The target was a MerR family transcriptional regulator from an unclassified Streptomyces, possibly a single domain of it.

Target sequence: MEELAGLAGITVRTLRFYRERKLIPPPRREGRIAWYDDHHLARLRTISALLERGHTLNGIAELAEAFDHGRDVADLLGLGDPTDETPVRLTPEDLAARFGPDATPENFAASMDLGYLGIDGEQIVHISRSLLDASSALVQEGIPLSAVLAAGKQVREHTDALAEIFTNVILTHATDANPDRLRPLAQRVVEAELSLALDRRMRQDT

Starting binder sequence: SEREERRRRRREKMREIFSEIKETKEMFKSGEISEEDAKLLLYVLMKELAELIAEAGADIAEEREERRRR

The predicted pose of the binder on its target:
């Protein structure tokens, strides 16, 4: 611990406090000996950089504890594999103008948690023109963006399950088939079933 | 004007945030920082960016309301 604290430019007391707050990963242990490595040093430098920007240790600790659930960093930075969705590039001002009073920090964070947003250069990248346009249209009809995003979180859970169902069907029964041909068919089935379900719920009475 | 000065200062802050995001991207690509550390930095930087976007959205809403009154 003393060597690590010295390399990071902090006291041993501060380093122990960070460990107790789970701001750094646990050391590797061999019996009673704790081993710290370059990963621990990099984390401490990251914490120091965030503190210099004026963030609090509590805020940093909350983010560090929440990290098991979110978008992969590669996808966030535009380094991940492309998808069949068409991305949309927006300046921060474009985003503010499009959503106006709904362009809140809370809605931005919710969009990030859903994996909708990335960064490339000085532009915000929305992963899907279809989702962006549909969400914007719903807001124009008077539905708060917060409600659209909350519904989207619930929809994500169901669509993840649907993707698993169709992936399993394809891997089990269509190993020789072209995946590019089967994907649109799976999407058509889901779209039709949703349309039927909406009809059942929105049935009119006189 | 006061609104124009806020817009200029906001753009300067956003450029700084984007520069730091670019730096974080390069460190992640090189393996200098872990995925977990890059994610922590990026979420903080994007939260700061979101606060500036919200400020911009409020200014735009005020401008639109002023135009409706004319």
């Amino acid at each position: 611990m003393e060597e690590l604290a010295g390399l990071a430019g902090i006291t041993v007391r501060t380093l122990r406090f960070y460990r107790e707050r789970k701001l750094i990963p646990p050391p590797r242990r061999e019996g009673r000996i704790a081993w710290y490595d370059d990963h621990h040093l990099a984390r401490l430098r990251t914490i120091s950089a965030l503190l210099e920007r004026g963030h609090t240790l509590n805020g940093i600790a909350e983010l560090a504890e929440a990290f098991d659930h979110g978008r992969d960093v590669a996808d966030l930075l535009g380094l991940g594999d492309p998808t069949d969705e068409t991305p949309v590039r927006l300046t921060p001002e474009d985003l503010a103008a499009r959503f106006g009073p709904d362009a809140t920090p809370e809605n931005f964070a919710a969009s990030m948690d859903l994996g909708y947003l990335g960064i490339d250069g000085e532009q915000i990248v929305h992963i899907s023109r279809s989702l962006l346009d549909a969400s914007s249209a719903l807001v124009q009809e008077g539905i708060p963006l917060s409600a659209v995003l909350a519904a989207g979180k619930q929809v994500r859970e169901h669509t993840d399950a649907l993707a698993e169902i169709f992936t399993n069907v394809i891997l089990t029964h269509a190993t020789d088939a072209n995946p590019d041909r089967l994907r649109p068919l799976a999407q058509r089935v889901v779209e039709a079933e949703l349309s039927l379900a909406l009809d059942r719920r929105m049935r009119q009475d006189t | 004007s006061e609104r124009e000065e806020r817009r200029r200062r906001r753009r300067e802050k956003m450029r700084e945030i984007f520069s730091e995001i670019k730096e974080t991207k390069e460190m992640f690509k090189s393996g200098e920082i872990s995925e977990e550390d890059a994610k922590l930095l990026l979420y903080v930087l994007m939260k700061e960016l979101a606060e500036l976007i919200a400020e911009a959205g409020a200014d735009i809403a005020e401008e639109r309301e002023e135009r409706r009154r004319r």

All structures and binding effects described here were computed and would need to be confirmed by experiment.

Round 1 introduced Y43L into helix 2 of the starting binder, where Tyr43 touched the target's Met112. The mutation was predicted to leave binding essentially unchanged, so the starting design remained the running best. Leucine lay against the target's Leu63 and Phe67 instead, apparently exchanging one hydrophobic contact for another.

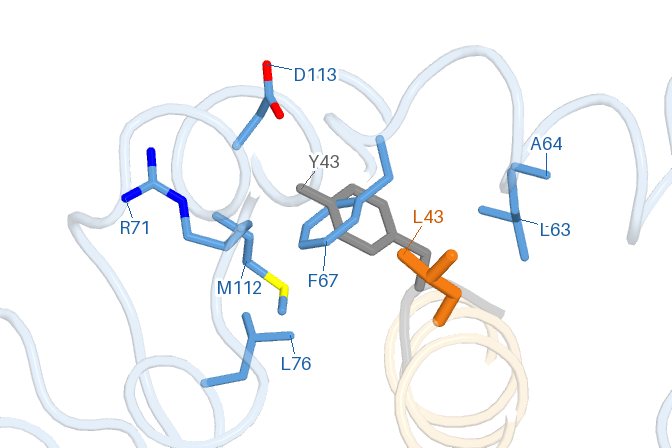
Y43L near target Leu63, Phe67 and Met112, with the old side chain gray, the new one orange and target residues blue. Here and below, any dashes link polar atoms that lie close in one sampled model; the description keeps to bonds found in a majority of the models.

Round 2 combined F18Q/E20R/L40F. In helix 1, Phe18 contacted the target's Pro92, Ile119 and Glu122, and Glu20 formed a salt bridge with its Arg53; in helix 2, Leu40 met its Thr46, Leu50, Leu63 and Phe67. Owing to these mutations, the modelled complex weakened greatly. Gln18 gave up the hydrophobic contacts, Arg20 faced a like charge, and Phe40 extended to the target's Ile60 and Ala64. Any of these could have contributed.

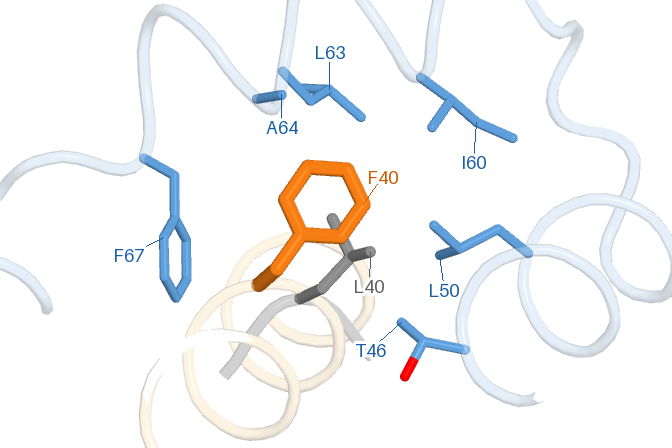
L40F with target Leu50, Ile60, Leu63, Ala64 and Phe67.

Round 3 tested A50L in helix 2, where alanine touched the target's Pro105 and Phe108. The change seemed to do nothing for predicted binding. Leucine reached the target's Met112 and Leu117, but the binder's Met46 lost contact with Phe108, perhaps cancelling the gain.

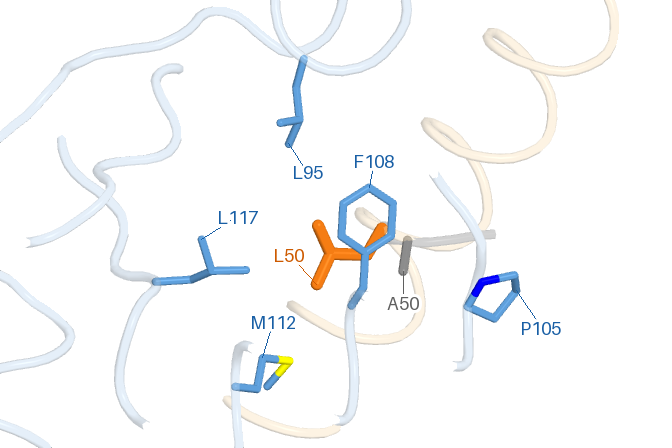
A50L with target Pro105, Phe108, Met112 and Leu117.

Round 4 introduced K39L/L40I/R64H in helix 2. Lys39 hydrogen-bonded to the target backbone at Phe67 and Arg71, Arg64 did so at Ala97, and Leu40 occupied the patch around target Leu50. The mutations left predicted binding much as it was. Those hydrogen bonds disappeared, suggesting they were dispensable, while Leu39 and Ile40 both kept hydrophobic contact with the target's Phe67.

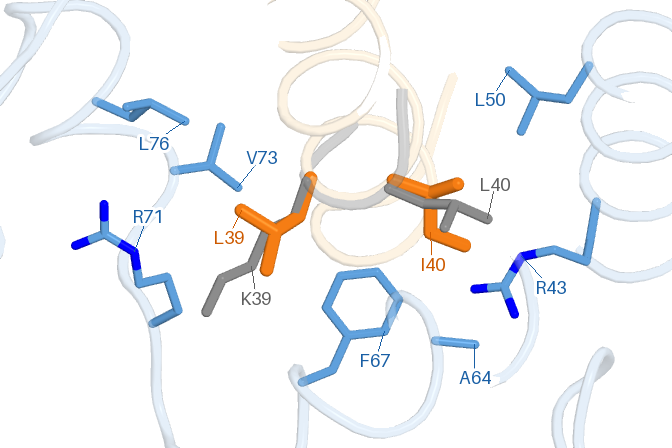
L40I/K39L with target Arg43, Ala64, Phe67 and Val73.

Round 5 combined R11F/E35L/L49M. The binder's Arg11 paired with target Glu93, its Glu35 in helix 2 hydrogen-bonded to the backbone of target Val73, and its Leu49 touched target Ile124. With these mutations, the modelled complex weakened. Phe11 and Leu35 largely left the interface, and Met49 shifted to the target's Pro92. Losing the polar contacts was a plausible cause, though no mutation was isolated.

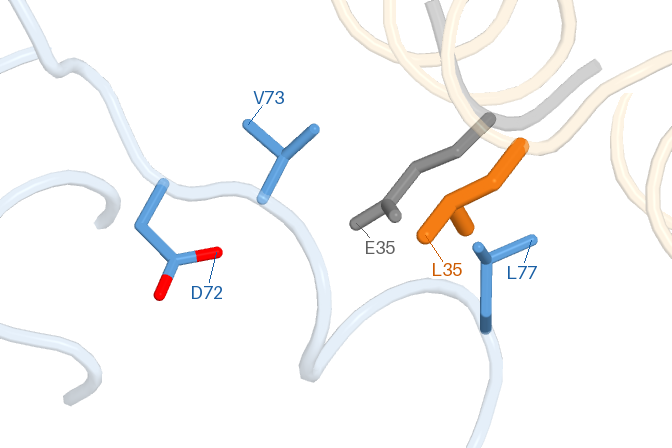
E35L with target Asp72, Val73 and Leu77.

Round 6 tested E36W at a helix 2 glutamate that only grazed the target's Arg43 and Phe67. The change seemed to make no difference to predicted binding. Tryptophan rested against both residues and target Ala64, but the binder's Leu40 lost target Leu63, so the added bulk may simply have redistributed the packing.

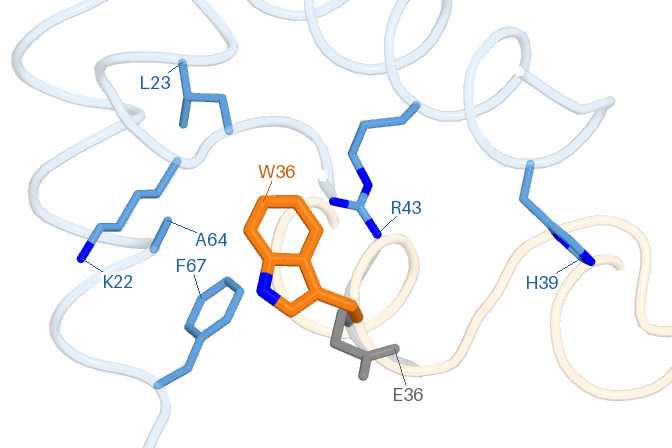
E36W with target Arg43, Ala64 and Phe67.

Round 7 introduced K25Q/L41T/K47H. Lys25 in helix 1 touched the target's Leu77 and Leu79 and hydrogen-bonded to the Leu77 backbone; in helix 2, Leu41 touched target Thr46 and Lys47 had no lasting partner. The mutations strengthened predicted binding and were carried forward as the running best. Gln25 stayed against Leu77, Thr41 made only slight contact, and His47 reached the target's Leu63. Removing positive charges near hydrophobic surface may have helped, but the contributions could not be separated.

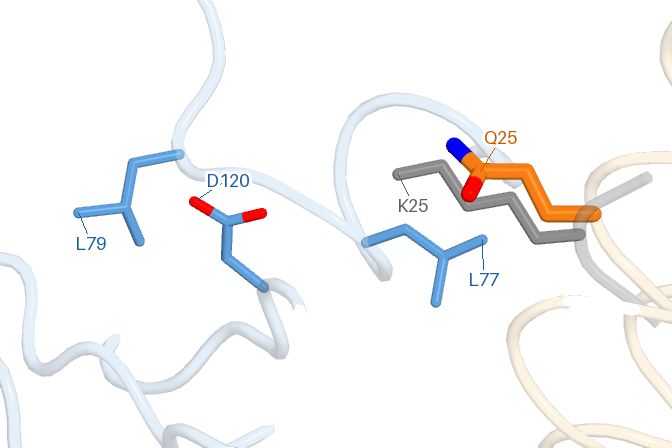
K25Q with target Leu77 and Leu79.

Round 8 added F28K/E35D/L40F to that design. The binder's Phe28 and Glu35 both engaged target Val73, while its Leu40 now met target Arg43, Leu50 and Ile60. Owing to the mutations, the computed complex weakened sharply. Lys28 moved to the target's Leu77, Asp35 lost its hold, and Phe40 left Leu50 and Ile60 for residues including Phe67. Aspartate may have been too short to reach the Val73 backbone, although the other mutations could also have been responsible.

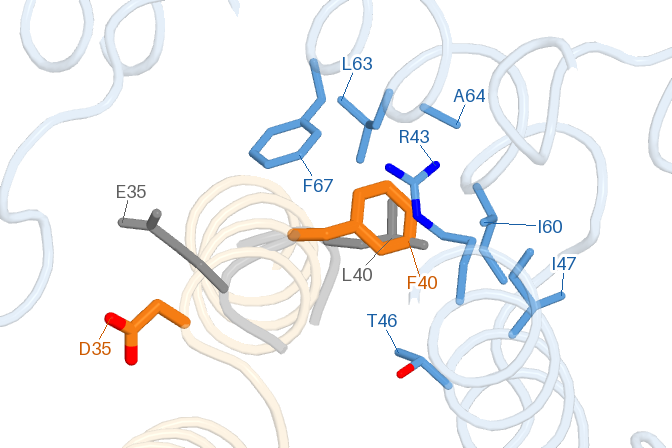
L40F/E35D with target Arg43, Thr46, Ala64 and Phe67.

Round 9 combined R11K/Y43A/H47Q. In the running best, Arg11 paired with target Glu93, Tyr43 touched target Ala64, Phe67 and Leu76, and His47 touched target Leu63. The changes seemed to do little to predicted binding. Lys11 lost the salt bridge, Ala43 retained only Phe67, and Gln47 still met Leu63, suggesting that neither the bridge nor the rings were essential.

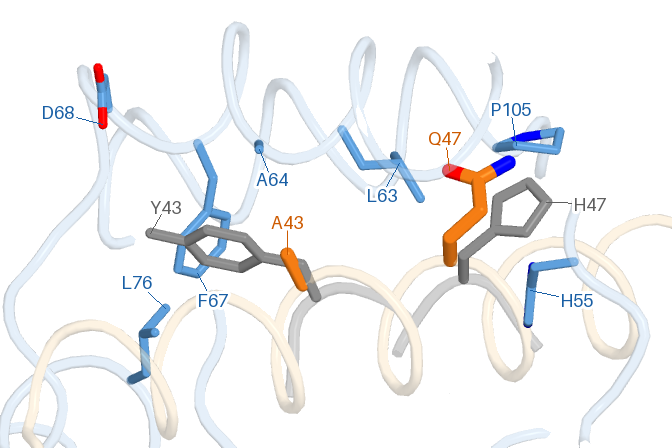
Y43A/H47Q with target Leu63, Ala64, Phe67 and Leu76.

Round 10 tested F18K, replacing the helix 1 ring that lay against the target's Pro92, Ile119 and Glu122. The mutation greatly weakened predicted binding. Lysine kept only the Glu122 contact and formed no salt bridge with it. Like glutamine in round 2, it lost Pro92 and Ile119, which pointed to hydrophobic packing as this position's main contribution.

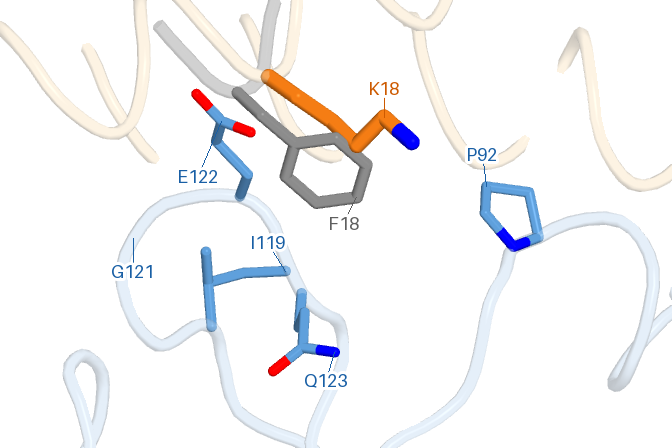
F18K with target Pro92, Ile119 and Glu122.

Round 11 revisited Y43L in the running best, where tyrosine met the target's Ala64, Phe67 and Leu76. With this mutation, the modelled complex held together as before. Leucine again settled against target Leu63 and Phe67, consistent with a position that tolerated nonpolar side chains of different sizes.

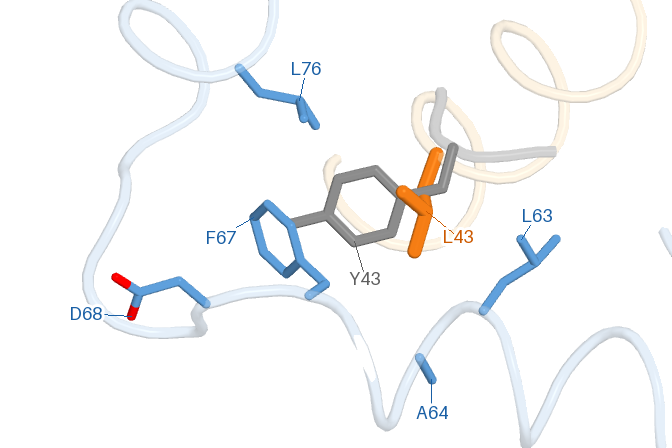
Y43L with target Leu63, Ala64, Phe67 and Leu76.

Round 12 tested L40I alone, at the leucine touching the target's Arg43, Leu50 and Ile60. The change seemed to have no real effect on predicted binding. Isoleucine kept only the Arg43 contact, and the contacts did not explain why this cost so little.

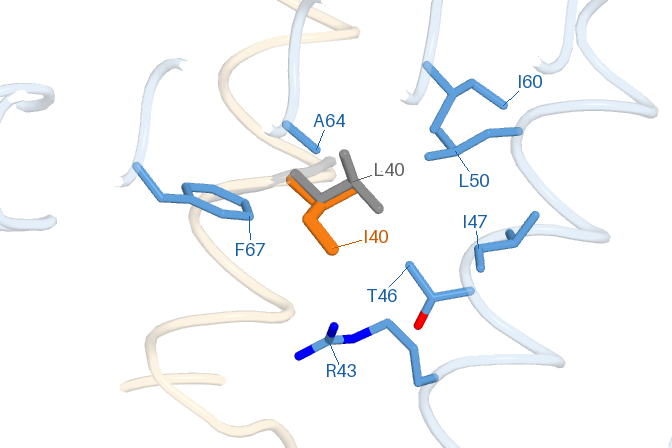
L40I with target Arg43, Leu50 and Ile60.

Round 13 introduced M14Y in helix 1, where methionine touched the target's Pro92. The mutation strengthened predicted binding and joined the running best. Tyrosine lay against target Pro92 and Glu93 and hydrogen-bonded to the latter, while the binder's Arg10 replaced Arg11 as the salt-bridge partner of Glu93. A ring bearing a hydroxyl probably suited this pairing of proline surface and carboxylate.

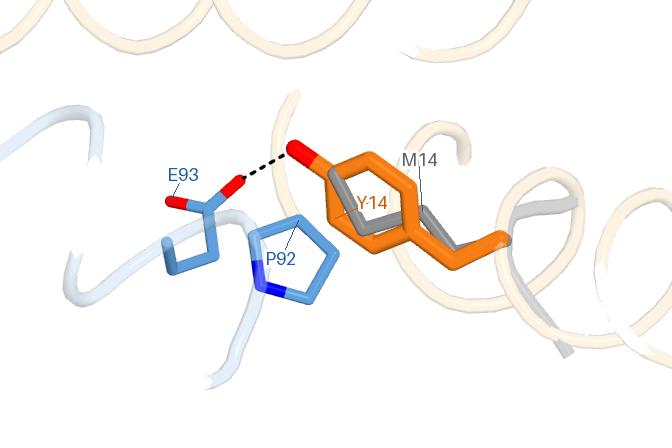
M14Y with target Pro92 and Glu93.

Round 14 combined I21V/E35W/G57Y. The binder's Ile21 touched target Ile119, its Glu35 bonded to the backbone of target Val73, and its Gly57 skimmed target Ala96, Gly100 and Pro101. Owing to these mutations, the modelled complex weakened greatly. Val21 kept Ile119, Tyr57 met Gly100 and Pro101, and Trp35 spread over target Gly70 to Val73 and Leu76. The added surface may not have compensated for the lost Glu35 hydrogen bond and the binder's Phe28 leaving Val73.

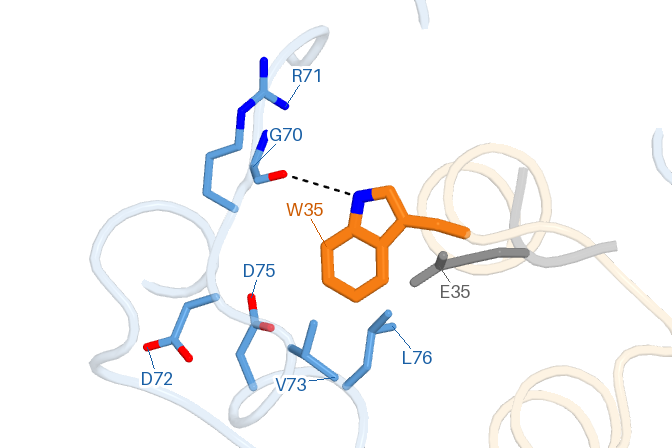
E35W with target Gly70, Arg71, Asp72, Val73 and Leu76.

Round 15 introduced E16D/E20K/D37N. Glu16 and Glu20 in helix 1 were by now only loosely associated with target Arg53, whereas Asp37 in helix 2 formed a salt bridge with target Arg43. The changes seemed to leave predicted binding where it was. Asp16 paired with Arg53, Lys20 stayed marginal, and Asn37 hydrogen-bonded to Arg43, so new polar contacts may have offset the lost bridge.

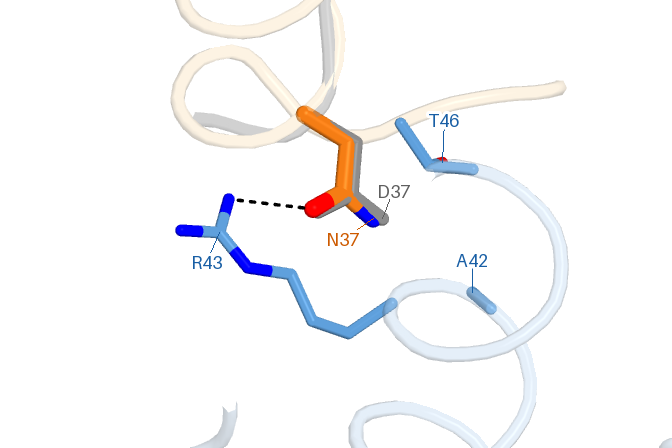
D37N with target Ala42, Arg43 and Thr46.

Round 16 tested E35K, reversing the charge of the glutamate that bonded to the target's Val73 backbone beside its like-charged Asp72. The mutation weakened predicted binding. Lysine found no stable partner, not even Asp72, and the binder's Phe28 and Leu42 both lost Val73. Glutamate probably held this part of the interface in place by accepting a backbone hydrogen bond, which none of its replacements reproduced.

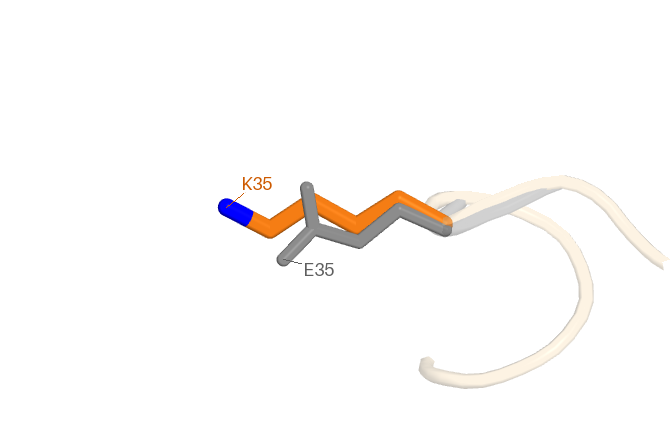
E35K, with the old binder laid onto the new pose and no target residue close enough to be drawn.

Round 17 combined E20R/E48V/A56G. Glu48 in helix 2 formed a salt bridge with target Arg53 and a hydrogen bond with target His55; the binder's Glu20 and Ala56 made only glancing contacts. With these mutations, the computed complex weakened. Val48 touched His55 but lost both polar interactions, Arg20 pressed against the like-charged Arg53, and Gly56 remained peripheral. Poorer charge complementarity was a possible cause, as was glycine destabilizing the helix.

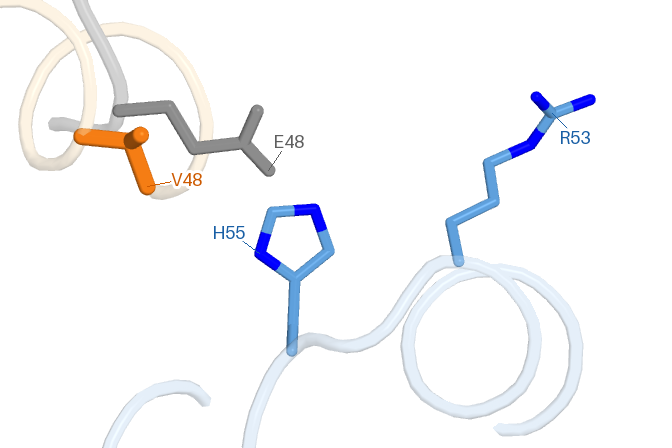
E48V with target Arg53 and His55.

The best design overall was that of round 13, carrying M14Y/K25Q/L41T/K47H. It was predicted to bind better than the starting design, with a confidently modelled interface.

Final binder sequence: SEREERRRRRREKYREIFSEIKETQEMFKSGEISEEDAKLTLYVLMHELAELIAEAGADIAEEREERRRR

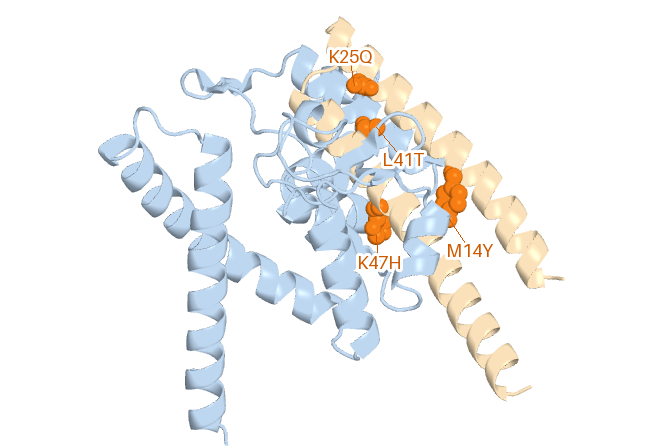
The final complex, with the target pale blue, the binder pale orange and side chains that differ from the start as orange spheres.

For this target, the predictions favored Phe18 against the target's Pro92 and Ile119, Tyr14 against its Pro92 and Glu93, and Glu35 at its Val73 backbone. Gln25, Thr41 and His47 were favored as a group. The model also retained Glu48 beside target Arg53 and His55, and a hydrophobic helix 2 face, including Val44, Met46, Leu49 and Ile53, though these were not tested individually. Binder positions 36, 43 and 50 tolerated changes of size without predicted gain, and position 40 accepted leucine or isoleucine. The predictions argued against polar or charged residues at position 18 and against replacing Glu35, even to complement target Asp72. Phe40 and Arg20 also warranted caution, although both appeared only alongside other mutations.